User: My target is RsfS, a ribosomal silencing factor from Gammaproteobacteria, and my binder is a nanobody.

Target sequence: MQVEEIKSFINEKIDELKARDVLELDVSQKSSFTQCMLICSGNSKQHVRSIAKHVALEAKRSELEMVGIEGEDTGEWVLVDFGDVILHVMTDEQRDHYQIEKLWQ

Starting nanobody: QVQLVETGGGLVQAGGSLRLSCAASGRTDNIAGWAWFRQAPGTEREFVALIIFIRLTYYADSVKGRFVISRDNDKNMAYLQMNSLKSEDTAIYYCGALGPDGGGFTIDYFDYPYWGQGTQVTVSS

Co-folded model of the target and the binder:
């Protein structure tokens, strides 16, 4: 599946659960591990988990292969990895603390 | 609090390889990732590499393609595999842990509150 198709899928699924403040980073020239990162916010740890779980479950239904999911236990920062696109779902507090986009700007 | 211990330094010939280890103890349950910095005499501590979760890696330009950062989830350990070593790599190497109580995801050493004693790497030409 092409990067643009994966991005479109993720954007649709996170919007269905009201993810906030979506940021897209093209890291294809700055990273060897992925092409694109999507970062979004949830209102609570539970909301973060729900967004990430929804994306992961709908990806399985759509036969979109997922490399893995990490951080689900805490719900503060969950990473859903599709290889060429990586989704980060974070609480506002964790997003402000880590500011991960600065590494690949 | 997290305590960090670096090991694996030593003397190695140019072109050689060395593997550094970083062990964390204390409050390790919230470590999201690891970083390595280094400091040569007369210089400021500079960023080398970081790893977030399992495979999100970021490297200083000077080490790209030669160094590989990794982690062992079961042991609360991180590693820095250093290949094709050059005399310019001679430094004390320090690790940091990334999480709420450790350093943030940054290449700025001022943002890291805790440092170990470091491990000396010396590359002879």
């Amino acid at each position: 599946m092409q990067v643009e198709e994966i991005k479109s899928f993720i954007n649709e699924k996170i919007d269905e659960l009201k993810a906030r403040d979506v940021l897209e980073l093209d890291v294809s020239q700055k990273s060897s591990f992925t092409q694109c990162m999507l970062i979004c916010s949830g209102n609570s740890k539970q909301h973060v988990r729900s967004i990430a779980k929804h994306v992961a479950l709908e990806a399985k239904r759509s036969e979109l292969e997922m490399v893995g999911i990490e951080g689900e236990d805490t719900g503060e920062w969950v990473l859903v990895d599709f290889g060429d696109v990586i989704l980060h779902v974070m609480t506002d507090e964790q997003r402000d603390h880590y500011q991960i986009e600065k590494l690949w700007q | 609090q997290v305590q960090l211990v670096e090991t694996g330094g030593g003397l190695v010939q140019a072109g050689g390889s060395l593997r550094l280890s970083c062990a964390a103890s204390g409050r390790t349950d919230n470590i999201a990732g690891w970083a390595w910095f280094r400091q040569a005499p007369g210089t400021e501590r500079e960023f080398v590499a970081l790893i977030i979760f399992i495979r999100l890696t970021y490297y200083a330009d000077s080490v790209k393609g030669r160094f590989v950062i990794s982690r062992d989830n079961d042991k609360n350990m991180a590693y820095l595999q250093m290949n094709s070593l050059k005399s310019e790599d001679t430094a004390i190497y320090y690790c940091g842990a990334l999480g709420p109580d450790g350093g943030g995801f940054t290449i700025d050493y001022f943002d890291y509150p805790y440092w170990g004693q470091g491990t000396q790497v010396t590359v002879s030409s």

Where do they meet?

Advisor: The site spans target strand residues including E70, W77, L79 and D81, helix residues including H97, Y98, L103 and W104, and nearby loops. The binder's CDR2 supplies much of the contact. All structures and outcomes here are computed predictions, not measurements. Numbering is sequential along each chain, without an antibody scheme.

User: What does the binder mutation A32V do?

Advisor: A32 in CDR1 rests against target W77. The mutation is expected to help and becomes the baseline. Valine meets target Y98 instead, while binder L50 leaves target L103. The larger hydrophobic side chain probably fits this aromatic patch better.

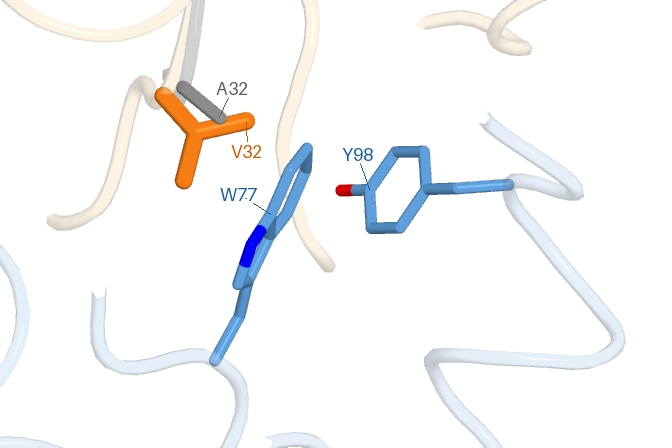
A32V beside target W77 and Y98, with the old side chain gray, the new one orange and target residues blue. Only one of the repeated predictions is pictured each time, with dashes for its possible hydrogen bonds; some don't hold up in repeat predictions, and the text doesn't count them.

User: How about I52V, R55L and T57R in CDR2?

Advisor: I52 contacts target W77, and T57 grazes target F33 and W104. R55 forms a salt bridge with target D81 and hydrogen bonds to the backbone of target F33 and G83. This step underperforms the baseline in silico. In a different pose, V52 and R57 lack lasting contacts and L55 only brushes target E70. Losing the arginine's polar bonds may contribute.

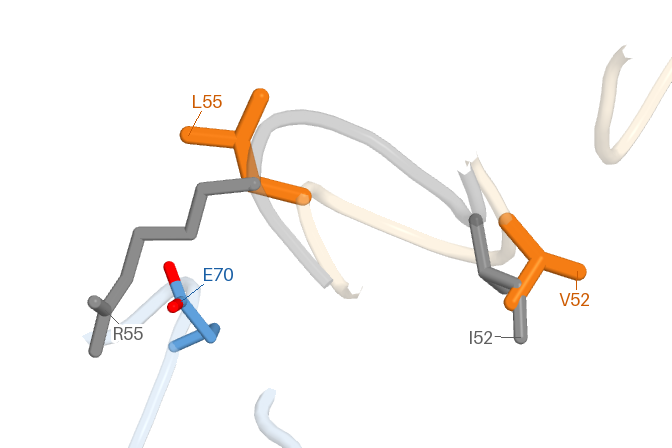
R55L and I52V near target E70, with the old binder overlaid on the new pose.

User: And V32D, F53P and I107V?

Advisor: V32 touches target Y98, F53 in CDR2 covers target E70, W77 and L79, and I107 in CDR3 skims target L103. Predicted binding is much weaker, so the baseline stays. No reliable pose emerges. Placing a charge against an aromatic patch and removing the phenyl ring are both plausible costs.

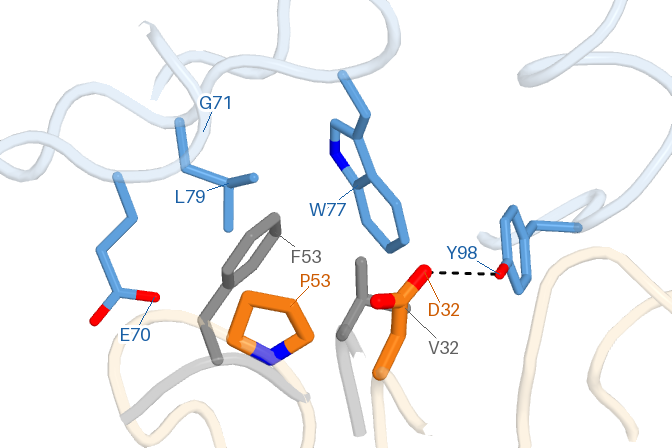
F53P and V32D with target E70, G71, W77, L79 and Y98.

User: What happens with Y58V, G104W and F105L?

Advisor: Y58 in CDR2 lies against target L103 and W104. In CDR3, G104 grazes target H97, and F105 contacts target Y98, I100 and L103. The predicted effect is strongly negative, and the mutations are dropped. The pose changes, with V58 on target F33 and neither W104 nor L105 engaged. Smaller side chains at 58 and 105 may cover the target helices poorly, or tryptophan may crowd the loop.

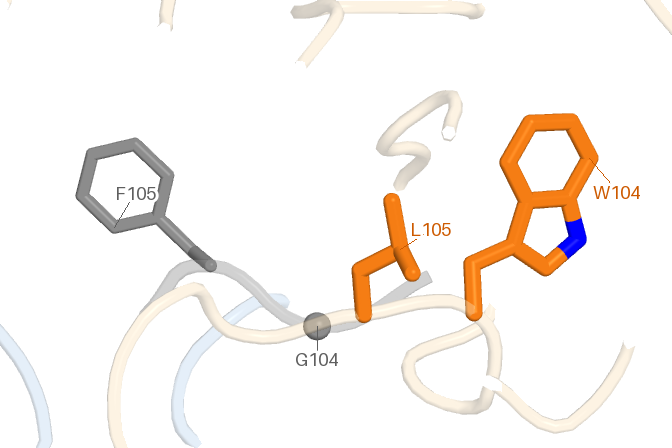
F105L and G104W, with the old binder overlaid on the new pose.

User: What about F53V, Y58R and F105Y?

Advisor: These replace the rings facing target W77, W104 and Y98, respectively. The variant underperforms by a wide margin in silico and is set aside. It cannot be placed confidently on the target, so lost aromatic packing is only a possible explanation.

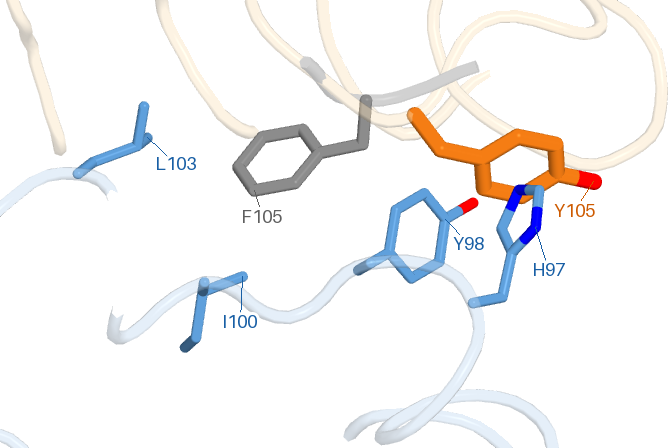
F105Y with target H97, Y98, I100 and L103, the variant overlaid on the earlier pose.

User: How do N30R, G33I and G99D fare?

Advisor: N30 and G33 in CDR1 have no stable contacts, and G99 in CDR3 brushes target Y98. Predicted binding is stronger, and all three join V32 in the baseline. R30 forms a salt bridge with target E76, I33 settles against target Y98, and D99 lightly touches target H97 and Y98. Binder L50 regains target L103 and binder P100 meets target Q94, while binder F105 leaves target Y98. The added charge pair and hydrophobic contact could both contribute, though neither is isolated.

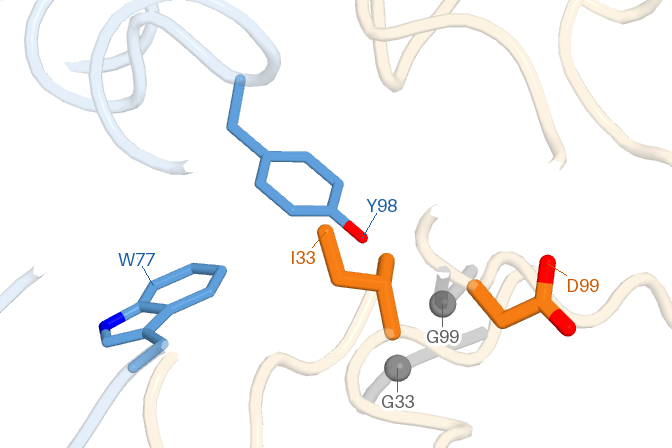
G99D and G33I beside target W77 and Y98.

User: What follows from R30N, Y58F and G104R?

Advisor: R30 pairs with target E76, Y58 contacts target L103 and W104, and G104 skims target H97 and Y98. This step is expected to hurt and is not kept. N30 only grazes target T74, and F58 retains target L103 alone. R104 hydrogen bonds to target Q99 and binder I107 gains target L103, but these apparently fail to offset the lost contacts.

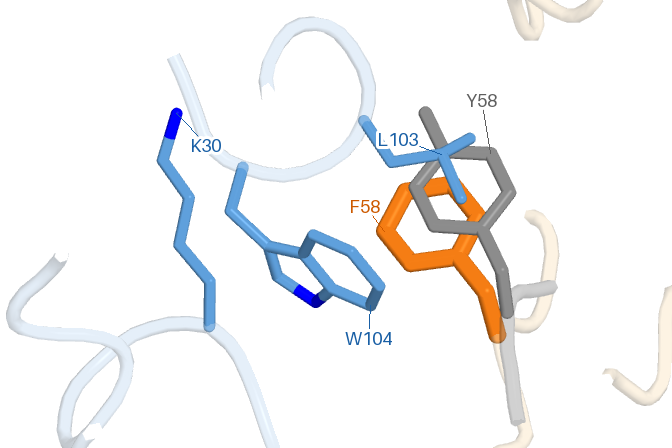
Y58F with target K30, L103 and W104.

User: And R55Y, L56N and G102L?

Advisor: R55 pairs with target D81, and its neighbor L56 sits against target F33, L79 and I86. G102 in CDR3 makes a backbone hydrogen bond to target H97. Predicted binding is far weaker, leaving the baseline unchanged. The pose shifts: Y55 contacts target E70 and bonds to it through the backbone, N56 keeps only target L79, and L102 disengages. Binder R30 also loses its salt bridge. Disrupting CDR2's charged and hydrophobic contacts may displace the other loops too.

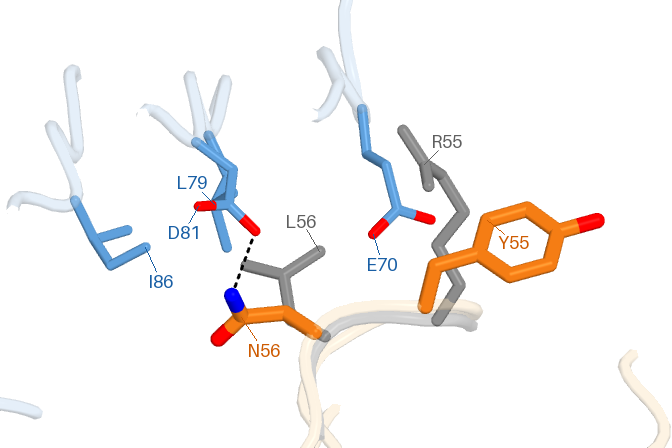
L56N and R55Y with target E70, L79, D81 and I86, the old binder overlaid on the new pose.

User: What do R30K, L98W and G103L do?

Advisor: R30 bridges to target E76. In CDR3, L98 leans on target Y98, and G103 has a backbone hydrogen bond to target H97. The combination is expected to hurt greatly and is discarded. L103 of the binder preserves that bond, but its K30 has no lasting partner and its W98 only skims target Y98. Binder D101 also ends up near target E76, suggesting repulsion where there was a salt bridge.

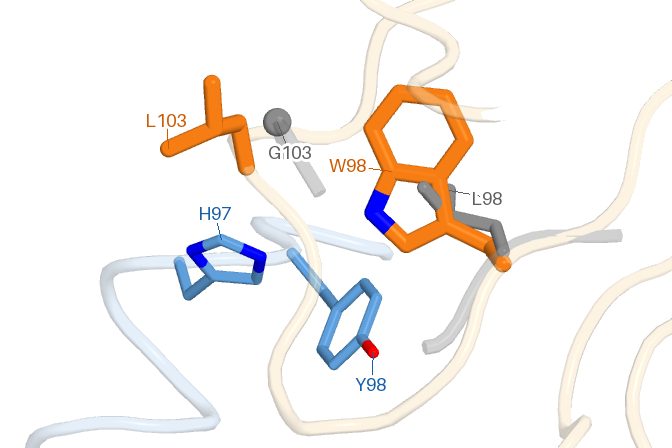
L98W and G103L beside target H97 and Y98.

User: How about R30N, D99S and P100L?

Advisor: Besides R30's pairing with target E76, D99 brushes target H97 and Y98, and P100 in CDR3 contacts target Q94. The predicted effect is negative, so the baseline holds. N30 is unengaged, S99 grazes target Y98, and L100 reaches target E76, W77 and Y98. That packing may not repay the loss of the salt bridge or proline's rigidity.

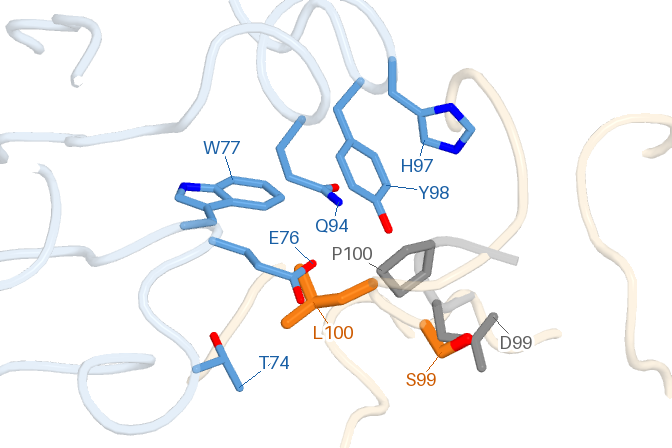
P100L and D99S with target T74, E76, W77, Q94, H97 and Y98.

User: And R30Y, R55I and L98Y?

Advisor: The arginines pair with target E76 and D81, while L98 touches target Y98. In silico, this step greatly underperforms the baseline, which stays. Binder Y30 brushes target E70, I55 rests on target L79 and D81, and the new tyrosine at 98 still meets target Y98. Leaving both target acids without their positive partners is a likely cost.

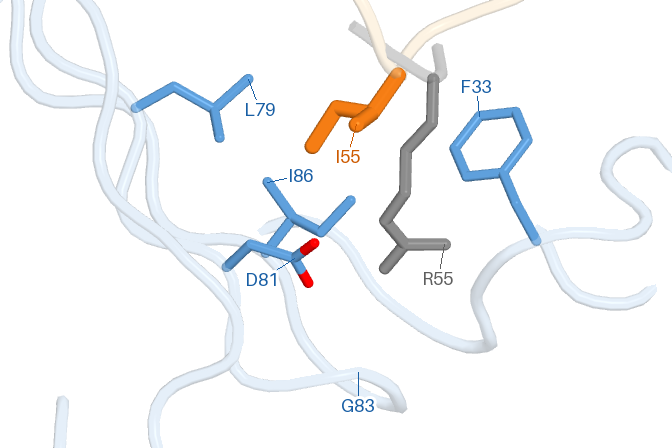
R55I with target F33, L79, D81, G83 and I86.

User: What does R55G do alone?

Advisor: R55 holds target D81 and the backbone of target F33 and G83. Without it, predicted binding is much weaker, so arginine stays. The nanobody adopts another pose, where G55 merely grazes target E70. This isolates position 55 and suggests that its side chain anchors the binder's orientation.

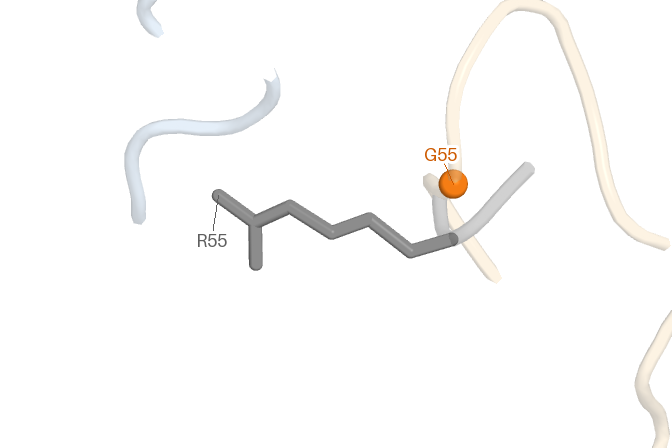
R55G, with the old binder overlaid on the new pose.

User: And I33V?

Advisor: I33 lies against target Y98. The predicted effect is about neutral, and the baseline keeps isoleucine. Valine makes only faint contact with that tyrosine, so close packing from position 33 seems dispensable.

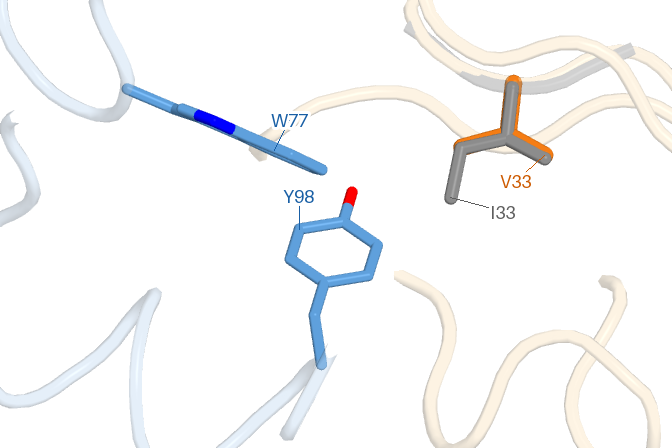
I33V beside target W77 and Y98.

User: What about W34T, I54S and F105R?

Advisor: W34 in CDR1 and F105 have no persistent target contacts in this baseline, while I54 in CDR2 presses on target E70. The variant outperforms it in silico and becomes the new baseline. S54 makes backbone and side-chain hydrogen bonds to target E70, while T34 and R105 remain unengaged. Binder V32, F53 and R55 gain target Y98, G71 and V67, respectively. Binder I33 leaves target Y98, L50 leaves target L103, and R55 loses its bond to target F33. A hydroxyl plausibly suits glutamate better than a hydrocarbon does, but the three mutations cannot be separated.

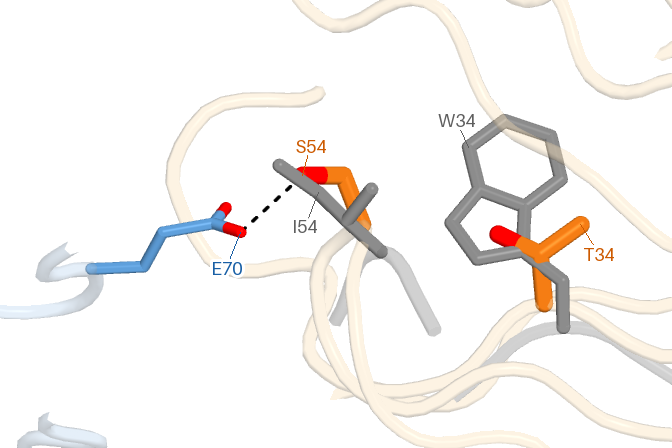
I54S and W34T with target E70.

User: How do T57W, L98F and G102P fare?

Advisor: T57 skims target F33 and W104, L98 contacts target Y98, and G102's backbone bonds to target H97. The predicted effect is strongly negative, and none is kept. W57 meets target S32 and F33, hydrogen bonding to the serine, and F98 contacts target H97 and Y98. However, P102 disengages, binder V32 leaves target Y98, and binder Y58 loses a hydrogen bond to target L103's backbone. Proline lacks an amide hydrogen and restricts the backbone, which may disrupt this loop.

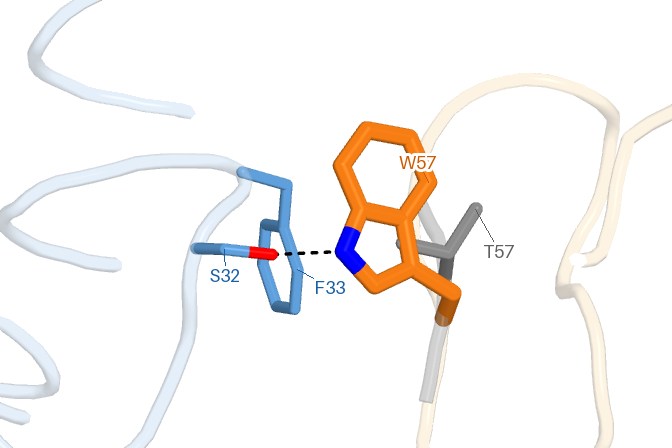
T57W beside target S32 and F33.

User: And F53W?

Advisor: F53 fits against target E70, G71, W77 and L79. The mutation is expected to hurt, so phenylalanine remains. Tryptophan trades packing against target W77 for a hydrogen bond to its backbone, keeping the other contacts. Binder I33 gains target W77 and Y98, while binder V32 loses target Y98. The larger ring may disturb a snug fit.

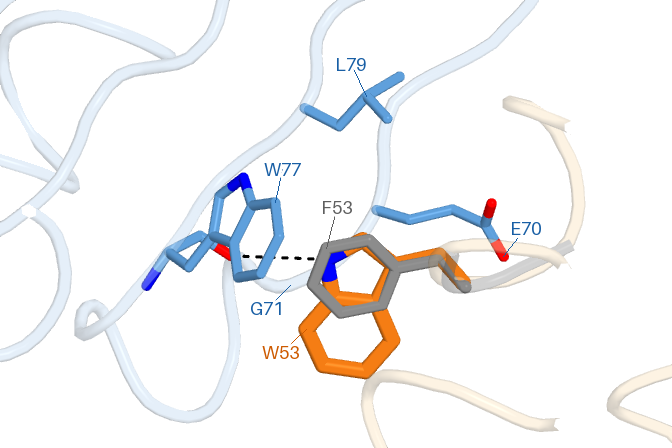
F53W with target E70, G71, W77 and L79.

User: Which design comes out best overall?

Advisor: It carries N30R, A32V, G33I, W34T, I54S, G99D and F105R. It far outperforms the start in silico, with a confidently predicted interface.

Final nanobody: QVQLVETGGGLVQAGGSLRLSCAASGRTDRIVITAWFRQAPGTEREFVALIIFSRLTYYADSVKGRFVISRDNDKNMAYLQMNSLKSEDTAIYYCGALDPDGGGRTIDYFDYPYWGQGTQVTVSS

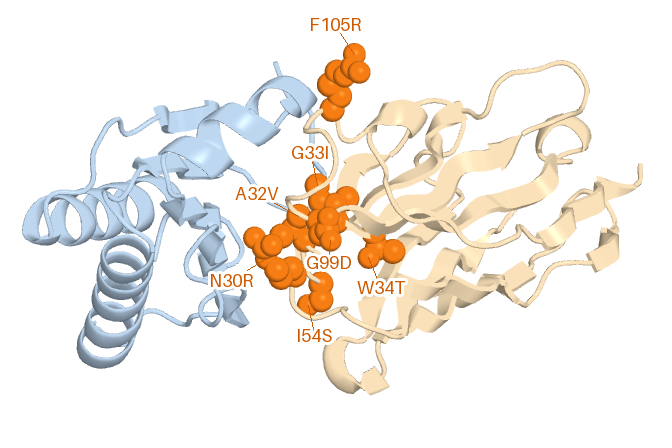
The final complex, with the target pale blue, the binder pale orange and side chains that differ from the start as orange spheres.

User: What does this target want from a binder?

Advisor: The predictions favor arginine at binder position 55, pairing with target D81, and phenylalanine at 53, against target W77 and L79. Single mutations support both.

With less direct evidence, they favor arginine at binder position 30 for target E76, a small hydrogen bond donor at 54 for target E70, and tyrosine at 58 for target L103 and W104. Modest hydrophobic side chains at binder positions 32, 52, 56 and 98 cover the target's aromatic residues, while glycines at 102 and 103 offer backbone bonds to target H97. Binder position 33 tolerates isoleucine or valine.

The predictions disfavor removing either salt bridge or enlarging the ring at 53. Combinations that strip the rings from 53 or 58, put aromatics at 98, or replace glycine at 102 also fare poorly, even when they add contacts elsewhere.